# Editing a helical minibinder against thioredoxin

The starting design is a 74-residue minibinder that lays its first two helices against a thioredoxin from Bacillota, on a surface made mostly of loops.

Target: MAAIKITKHNFDQEVLNSKEPVLLDFWASWCGPCRMVAPTVEEIADEMEGTAKVGKINIDEESELASKFRIMSIPTLMVVKDGKVSATSVGVKPKKEILRMLEI

Starting design: DLDEFENFLQDAVSFFENAPPSSLRPMLRFSSRSVRLYAGTAHKYRRSPRKLRRFRRRLRQSRRLLRRMRRRLQ

Structure prediction before any mutation:
């Protein structure tokens, strides 16, 4: 339904063990471009219910997760399929490009 | 990725001047880590003098940004 808040406590369950592709949005409150992409990420979360999962990772709260994925810039959008990173995109992107990242 | 880091620098410069004080320490922490990771990728450009010069220029720019952020916190 809505995008899921991803933390170190639910990452394995919600992302690694997900049977659906997972779109991750790495963001922070101080990041203006992150706020620009947020509405698009929420639209995708609503539209892809049952087909793909959408999660948001606040890099200020989840520094270990950001380090694990070597996040150097935000926003970063990342797709995880079958526990593996299948696509990564940095910066603000149009909805159509983000949806394309989710397709096999 | 050189393009990825260039985009981050542009955004960081734009946001830095208007950032609320509470954002500066998290922003500095993230930016410092990003610069360390970026600095560690120099080997990717060793066979392209043009890309290596661009890499070094961006690294200098990012370090100047970190110094400005540190000054505002001090």
């Amino acid at each position: 339904m809505a995008a899921i808040k991803i933390t170190k406590h639910n990452f394995d369950q919600e992302v690694l063990n997900s049977k659906e592709p997972v779109l991750l949005d790495f963001w922070a409150s101080w990041c203006g471009p992150c706020r620009m992409v947020a509405p698009t990420v929420e639209e995708i979360a609503d539209e892809m219910e049952g087909t793909a999962k959408v999660g948001k990772i606040n890099i200020d709260e989840e520094s270990e997760l950001a380090s694990k994925f070597r996040i150097m810039s935000i926003p970063t959008l990342m797709v995880v399929k079958d526990g593996k990173v299948s696509a990564t995109s940095v910066g603000v992107k149009p909805k159509k490009e983000i949806l394309r990242m989710l397709e096999i | 990725d050189l393009d990825e880091f260039e985009n981050f620098l542009q955004d960081a410069v734009s946001f830095f001047e208007n950032a609320p004080p509470s954002s500066l320490r998290p922003m500095l922490r993230f930016s410092s880590r990003s610069v360390r990771l970026y600095a560690g990728t120099a080997h990717k450009y060793r066979r392209s003098p043009r890309k290596l010069r661009r890499f070094r220029r961006r690294l200098r720019q990012s370090r100047r940004l970190l110094r400005r952020m540190r000054r505002r916190l001090q």

From binder helix 1, Glu4, Phe8, Asp11 and Phe15 meet target Val90, Ser73, Pro33 and Trp30, respectively. Helix 2 runs from target Trp30 toward Arg70 and Met72, with binder Phe30 between them, while binder Arg29 and Ser34 hydrogen-bond to the target backbone.

All structures here are computed, and their effects on binding are predicted rather than measured. Each mutant makes one edit to the parent sequence, the best design so far, and only an improvement is carried forward.

## Arg25Glu

Binder Arg25, in helix 2, has no consistent contact with the target. With glutamate in its place, predicted binding holds about steady. Glu25 finds no partner either, which probably explains why the charge can be reversed. Elsewhere, binder Phe15 picks up target Cys31.

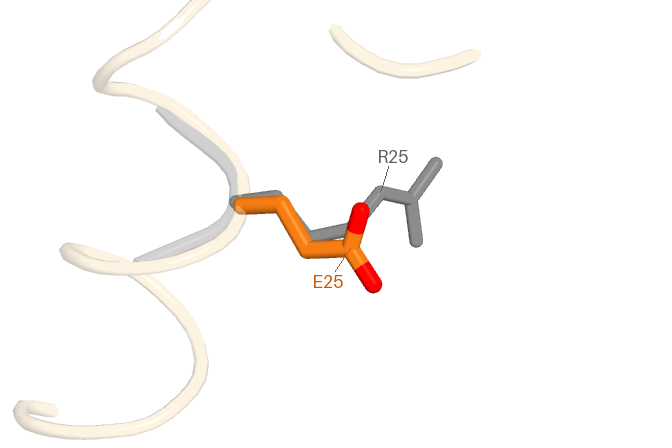
Arg25Glu, with the old side chain gray and the new one orange; target residues, blue in these close-ups, are too distant to appear here. The close-ups each come from a single predicted structure, whose polar contacts are dashed; only those that persist from model to model count as bonds in the text.

## Phe30Val

Binder Phe30, here shortened to valine, nestles among target Trp30, Ile59 and the stretch from Ile71 to Ile74. The edit greatly weakens predicted binding. The mutant has no reliable placement on the target, perhaps because valine cannot fill this largely hydrophobic patch.

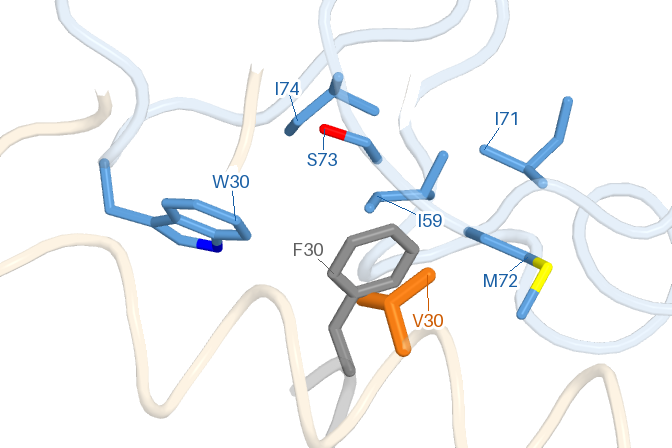
Phe30Val with target Trp30, Ile59 and Ile71 through Ile74.

## Ser14Ala

Binder Ser14, in helix 1, makes no lasting target contact. Once it becomes alanine, the binder is expected to grip about as tightly as the parent sequence. Ala14 also stays free of the target, so the hydroxyl seems dispensable. Binder Phe15 gains contacts with target Cys31, Gly32 and Pro33, to no evident benefit.

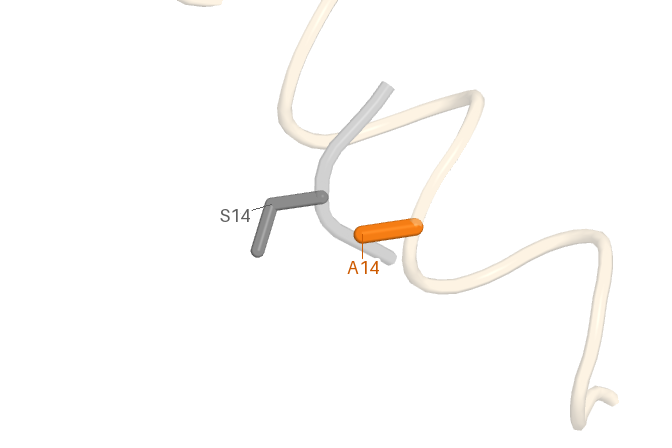
Ser14Ala, with no target residue near enough to draw.

## Phe15Asp

Binder Phe15, in helix 1, leans on target Trp30. With aspartate there, predicted binding rises sharply, and this mutant becomes the parent sequence.

Asp15 sits against target Cys31 and hydrogen-bonds to the backbone of Gly32, in the active-site loop. A short carboxylate is well suited to accepting a bond from an exposed backbone NH, and that interaction is probably worth more than the ring's contact with the tryptophan.

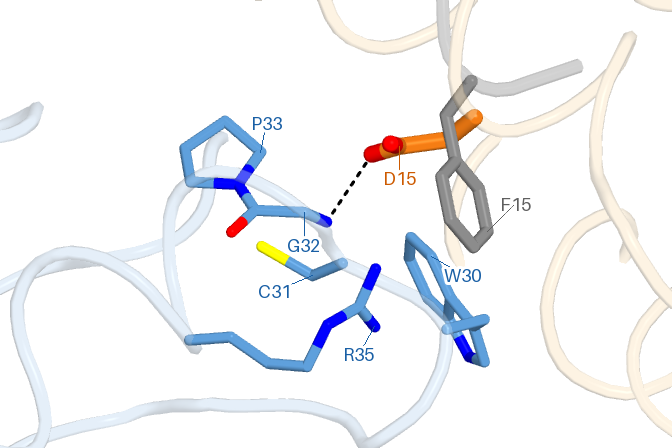
Phe15Asp with target Trp30, Cys31, Gly32 and Pro33.

## Phe8His

In the new parent sequence, binder Phe8 rests on target Ser73 and Ile74. Changing it to histidine weakens modelled binding severely. His8 keeps Ser73 but trades Ile74 for target Val90, which binder Glu4 no longer reaches. The smaller, more polar ring may cover this surface less well.

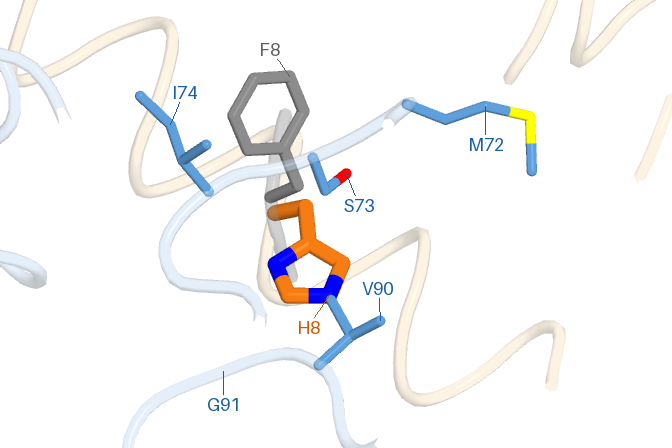
Phe8His with target Ser73, Ile74 and Val90.

## Phe30Asp

This edit puts aspartate where binder Phe30 meets target Trp30, Ile59 and Ile71 through Ile74. The binder is then predicted to hold far more loosely than the parent sequence. No dependable bound arrangement emerges. Losing the ring and putting a charge among nonpolar side chains are both likely costs.

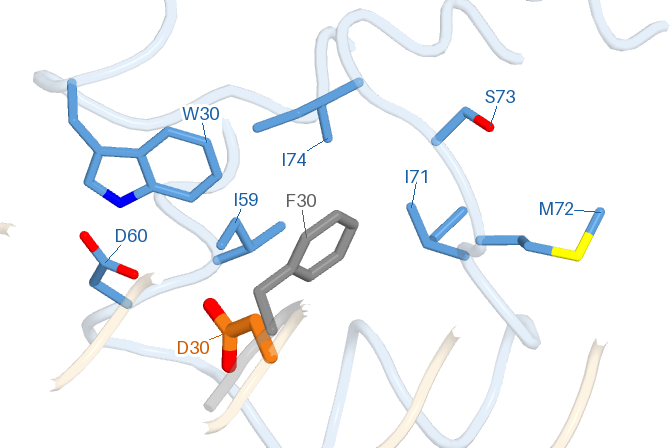
Phe30Asp laid onto the parent sequence's pose, with target Trp30, Ile59, Asp60 and Ile71 through Ile74.

## Ser34Phe

Binder Ser34, in helix 2, touches target Met72 and hydrogen-bonds to its backbone. With phenylalanine substituted, predicted binding drops steeply, and the binder's position becomes uncertain. Phenylalanine has no hydroxyl to offer, and its ring is probably too bulky for so close an approach to the target's main chain.

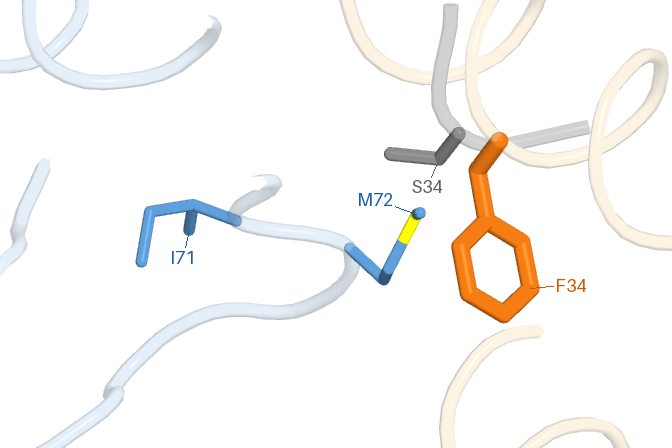
Ser34Phe with target Ile71 and Met72.

## Met27Ile

Binder Met27, in helix 2, lies against target Trp30. The computed effect of isoleucine here is to weaken binding. Ile27 still reaches the tryptophan, but binder Ser23, which also touches it in the parent sequence, no longer does. A shorter, branched side chain may follow the indole's surface less well than flexible methionine.

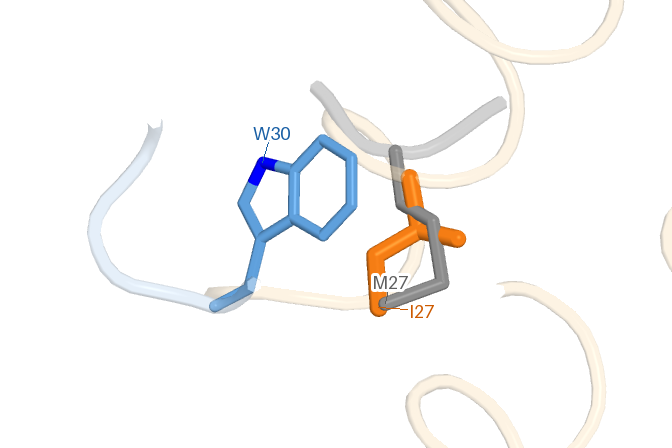
Met27Ile with target Trp30.

## Glu4Tyr

Binder Glu4, early in helix 1, contacts Val90 on a target strand. Once it is tyrosine, the expected grip is looser than the parent sequence's. Tyr4 keeps Val90 and adds target Ser73, but binder Asp15 loses its packing against target Cys31. The ring may nudge the helix, gaining contact at one end at the other's expense.

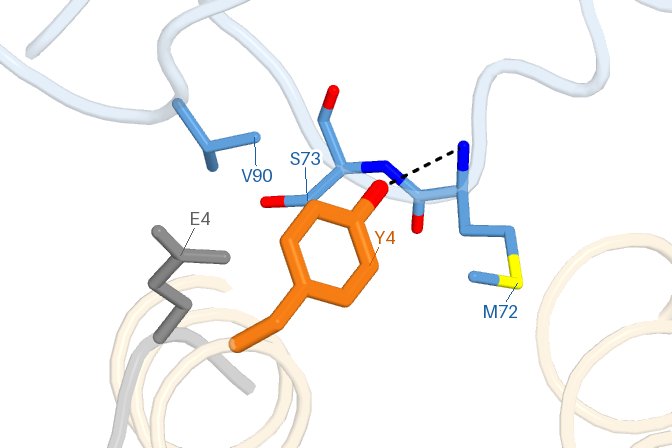
Glu4Tyr with target Met72, Ser73 and Val90.

## Leu37Glu

Binder Leu37, in helix 2, sits against target Arg70 and Met72. With glutamate there, modelled binding falls a long way. Glu37 forms a salt bridge with Arg70 and still touches Met72. The ion pair apparently cannot repay the loss of leucine's hydrophobic surface and the cost of stripping water from a carboxylate.

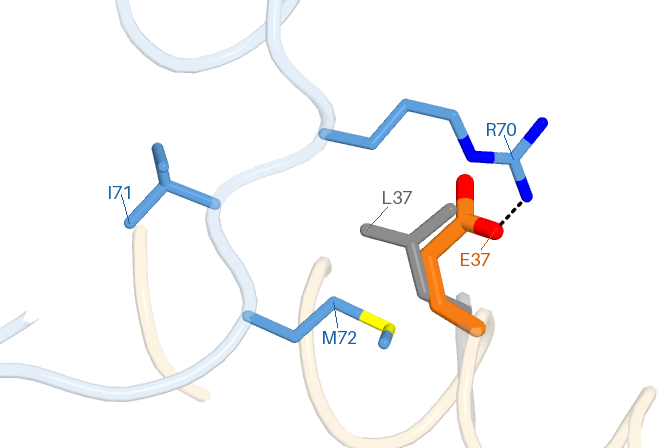
Leu37Glu with target Arg70, Ile71 and Met72.

## Arg33Lys

Binder Arg33, in helix 2, hydrogen-bonds to the backbone of target Ile71. Swapping it for lysine leaves predicted binding much as it is, so arginine stays. Lys33 lacks that bond and only grazes target Ser63 and Ser67, which suggests that the bond adds little net stability.

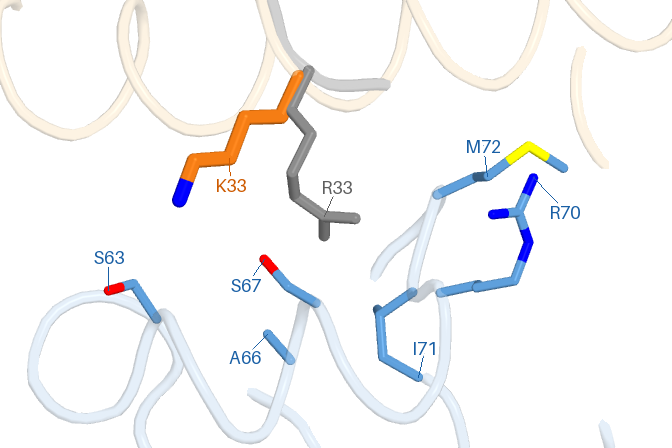
Arg33Lys with target Ser63, Ser67 and Ile71.

## Ser23Leu

Binder Ser23, near the start of helix 2, touches target Trp30. Once leucine replaces it, the binder is predicted to grip much more loosely than the parent sequence. Leu23 touches the same residue, so the contacts alone do not explain the loss.

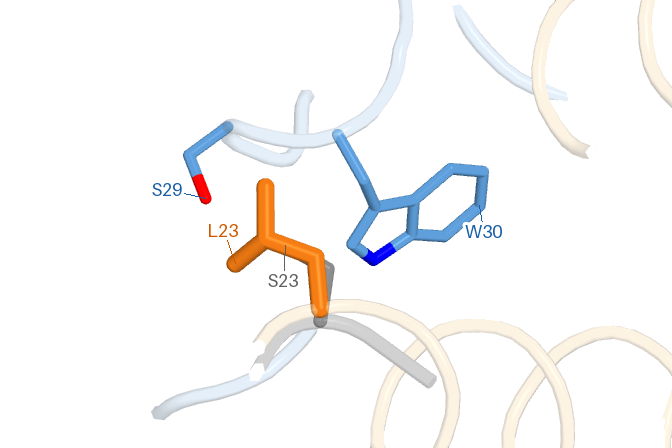
Ser23Leu with target Ser29 and Trp30.

## Asp15Tyr

Binder Asp15 contacts target Cys31 and bonds to the Gly32 backbone. With tyrosine instead, predicted binding drops sharply. Tyr15 moves to target Trp30, lying against it and hydrogen-bonding to its backbone. It seems that a bond elsewhere on this loop cannot stand in for the one aspartate makes.

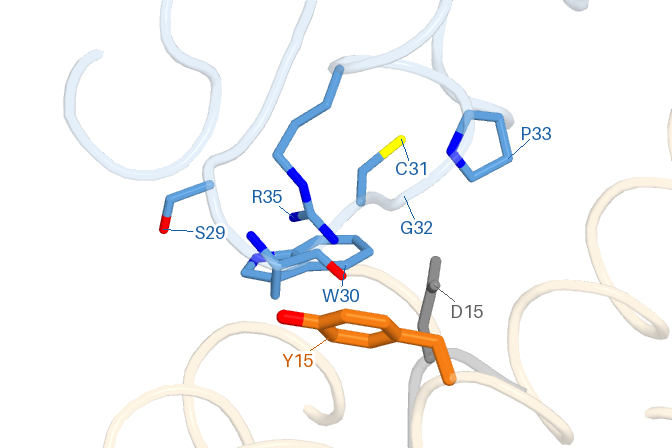
Asp15Tyr with target Trp30, Cys31 and Gly32.

## Phe30Ile

Here isoleucine replaces binder Phe30 amid target Trp30, Ile59 and Ile71 through Ile74. The edit weakens computed binding greatly, leaving no trustworthy docked structure. Taken with valine and aspartate, this suggests that hydrophobicity is not enough, and that the site needs the reach and flat shape of the ring.

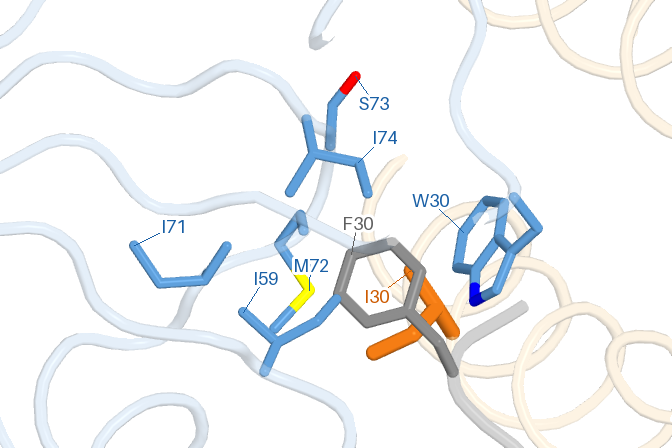
Phe30Ile with target Trp30, Ile59 and Ile71 through Ile74.

## Met27Ala

Binder Met27, resting on target Trp30, is now trimmed to alanine. The predicted hold is far looser than the parent sequence's. Ala27 still touches Trp30. Binder Phe5 gains target Met72 and binder Phe8 gains Trp30, while binder Asp15 slips off target Cys31. As with isoleucine, a shorter side chain probably covers the tryptophan less well, and the interface appears to shift.

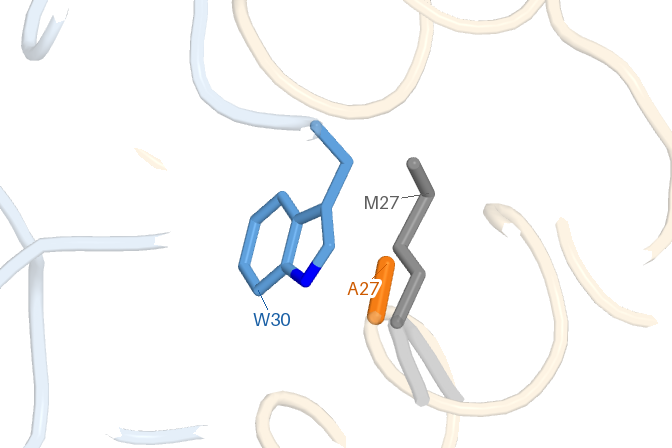
Met27Ala with target Trp30.

## Asp15Arg

This edit reverses the charge of binder Asp15, the partner of target Cys31 and Gly32. Modelled binding falls steeply. Arg15 settles on target Trp30 instead, and binder Glu4 loses target Val90. Like phenylalanine and tyrosine, arginine is large and has no carboxylate, so it is probably a poor match for the Gly32 backbone.

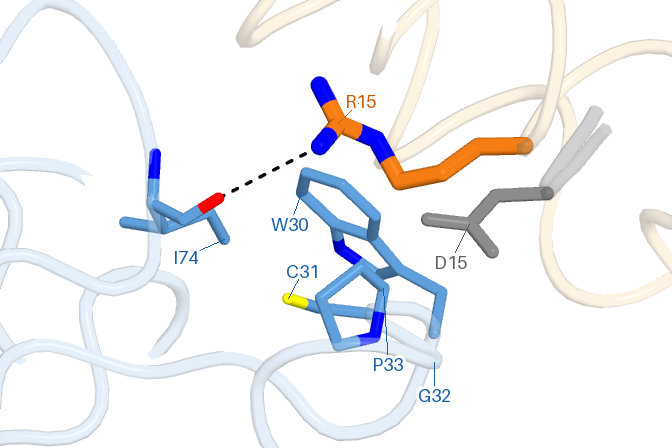
Asp15Arg with target Trp30 through Pro33 and Ile74.

## Ser23Trp

Binder Ser23, beside target Trp30, becomes a tryptophan itself. The predicted effect is to weaken binding. Trp23 contacts target Ser29 and Trp30, and binder Phe8 also reaches Trp30, but binder Asp15 loses target Cys31. A small polar residue may suit this helix end best, though size cannot be the whole story, since leucine does more harm.

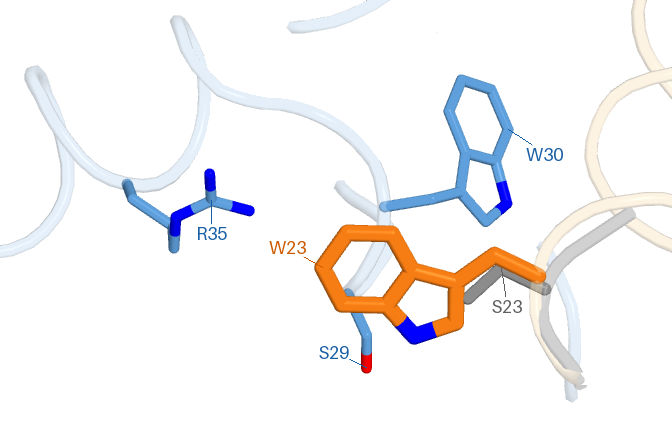
Ser23Trp with target Ser29, Trp30 and Arg35.

## Pro26Asn

Binder Pro26, in helix 2, only brushes target Trp30 and Asp60. Once it becomes asparagine, the binder is expected to hold far more loosely than the parent sequence, and it cannot be placed with confidence. Such light contacts hardly explain this; proline's rigid ring may shape the start of the helix and so position its neighbours.

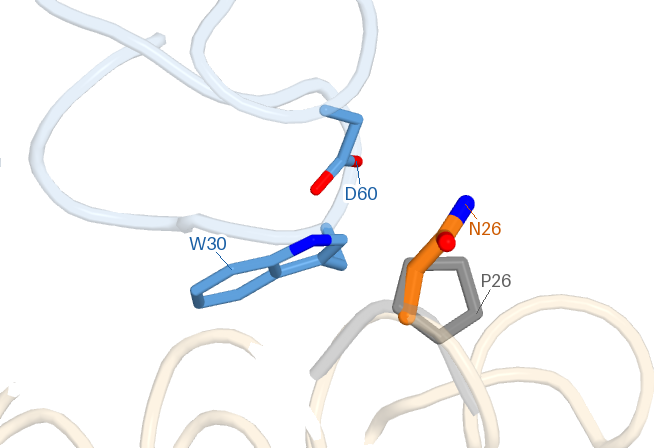
Pro26Asn laid onto the parent sequence's pose, with target Trp30 and Asp60.

## Arg58Ile

Binder Arg58, in helix 3, has no regular partner on the target. With isoleucine there, predicted binding rises, and the edit is kept. Ile58 also stays clear of the target. Binder Tyr38 gains target Met72, while binder Phe8 loses target Ser73 and binder Leu37 loses target Arg70. The effect is presumably indirect, perhaps through the way the helices pack together, but the contacts do not settle it.

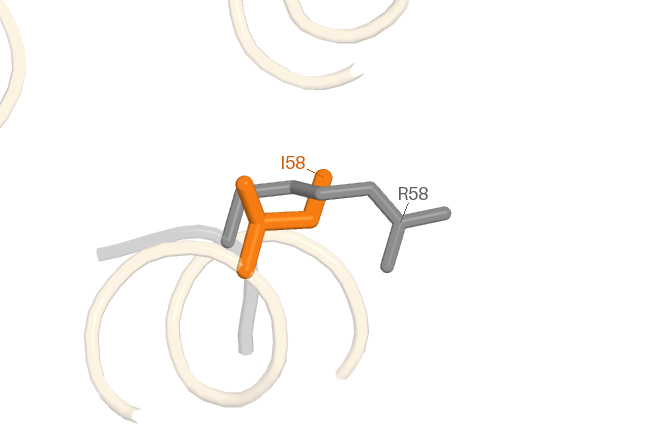
Arg58Ile, with no target residue close enough to show.

## What this thioredoxin wants from a binder

The best design overall carries Phe15Asp and Arg58Ile. It has a confidently modelled interface and is predicted to bind far better than the starting design.

Final design: DLDEFENFLQDAVSDFENAPPSSLRPMLRFSSRSVRLYAGTAHKYRRSPRKLRRFRRILRQSRRLLRRMRRRLQ

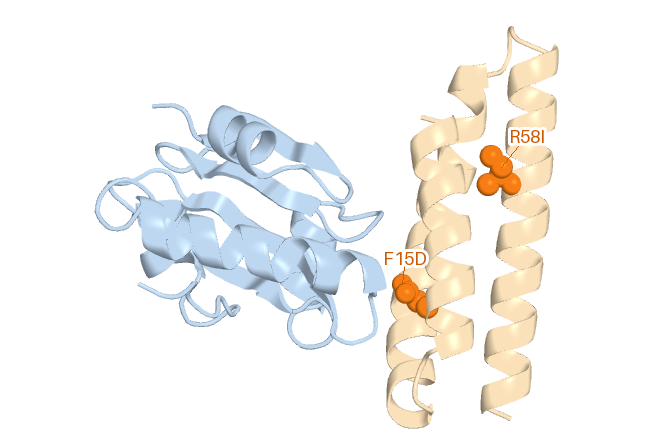
The final complex, with the target pale blue, the binder pale orange, and the Phe15Asp and Arg58Ile side chains as orange spheres.

The predictions favor a hydrophobic centre flanked by short side chains that bond to the target backbone. Binder Phe30 supplies the centre, its ring set among target Trp30, Ile59 and Ile71 through Ile74. On one side, binder Asp15 engages target Cys31 and Gly32; on the other, binder Ser34 engages Met72.

Around target Trp30, the preferred binder residues are a long, flexible Met27, a small Ser23 and a rigid Pro26. Against target Met72, nonpolar binder Leu37 is favored even over a salt bridge. In helix 1, Glu4 does better than tyrosine and Phe8 than histidine, although Phe8 is not a steady contact in the final complex. Binder positions 14, 25 and 33 tolerate the substitutions tried, and position 58 shows that an edit away from the interface can help.

The predictions argue against shrinking or charging binder position 30, shortening 27, replacing the proline at 26 with asparagine, putting an acid at 37, and adding bulk at 15, 23 or 34. They favor a close chemical fit at each of these sites over simply adding contacts.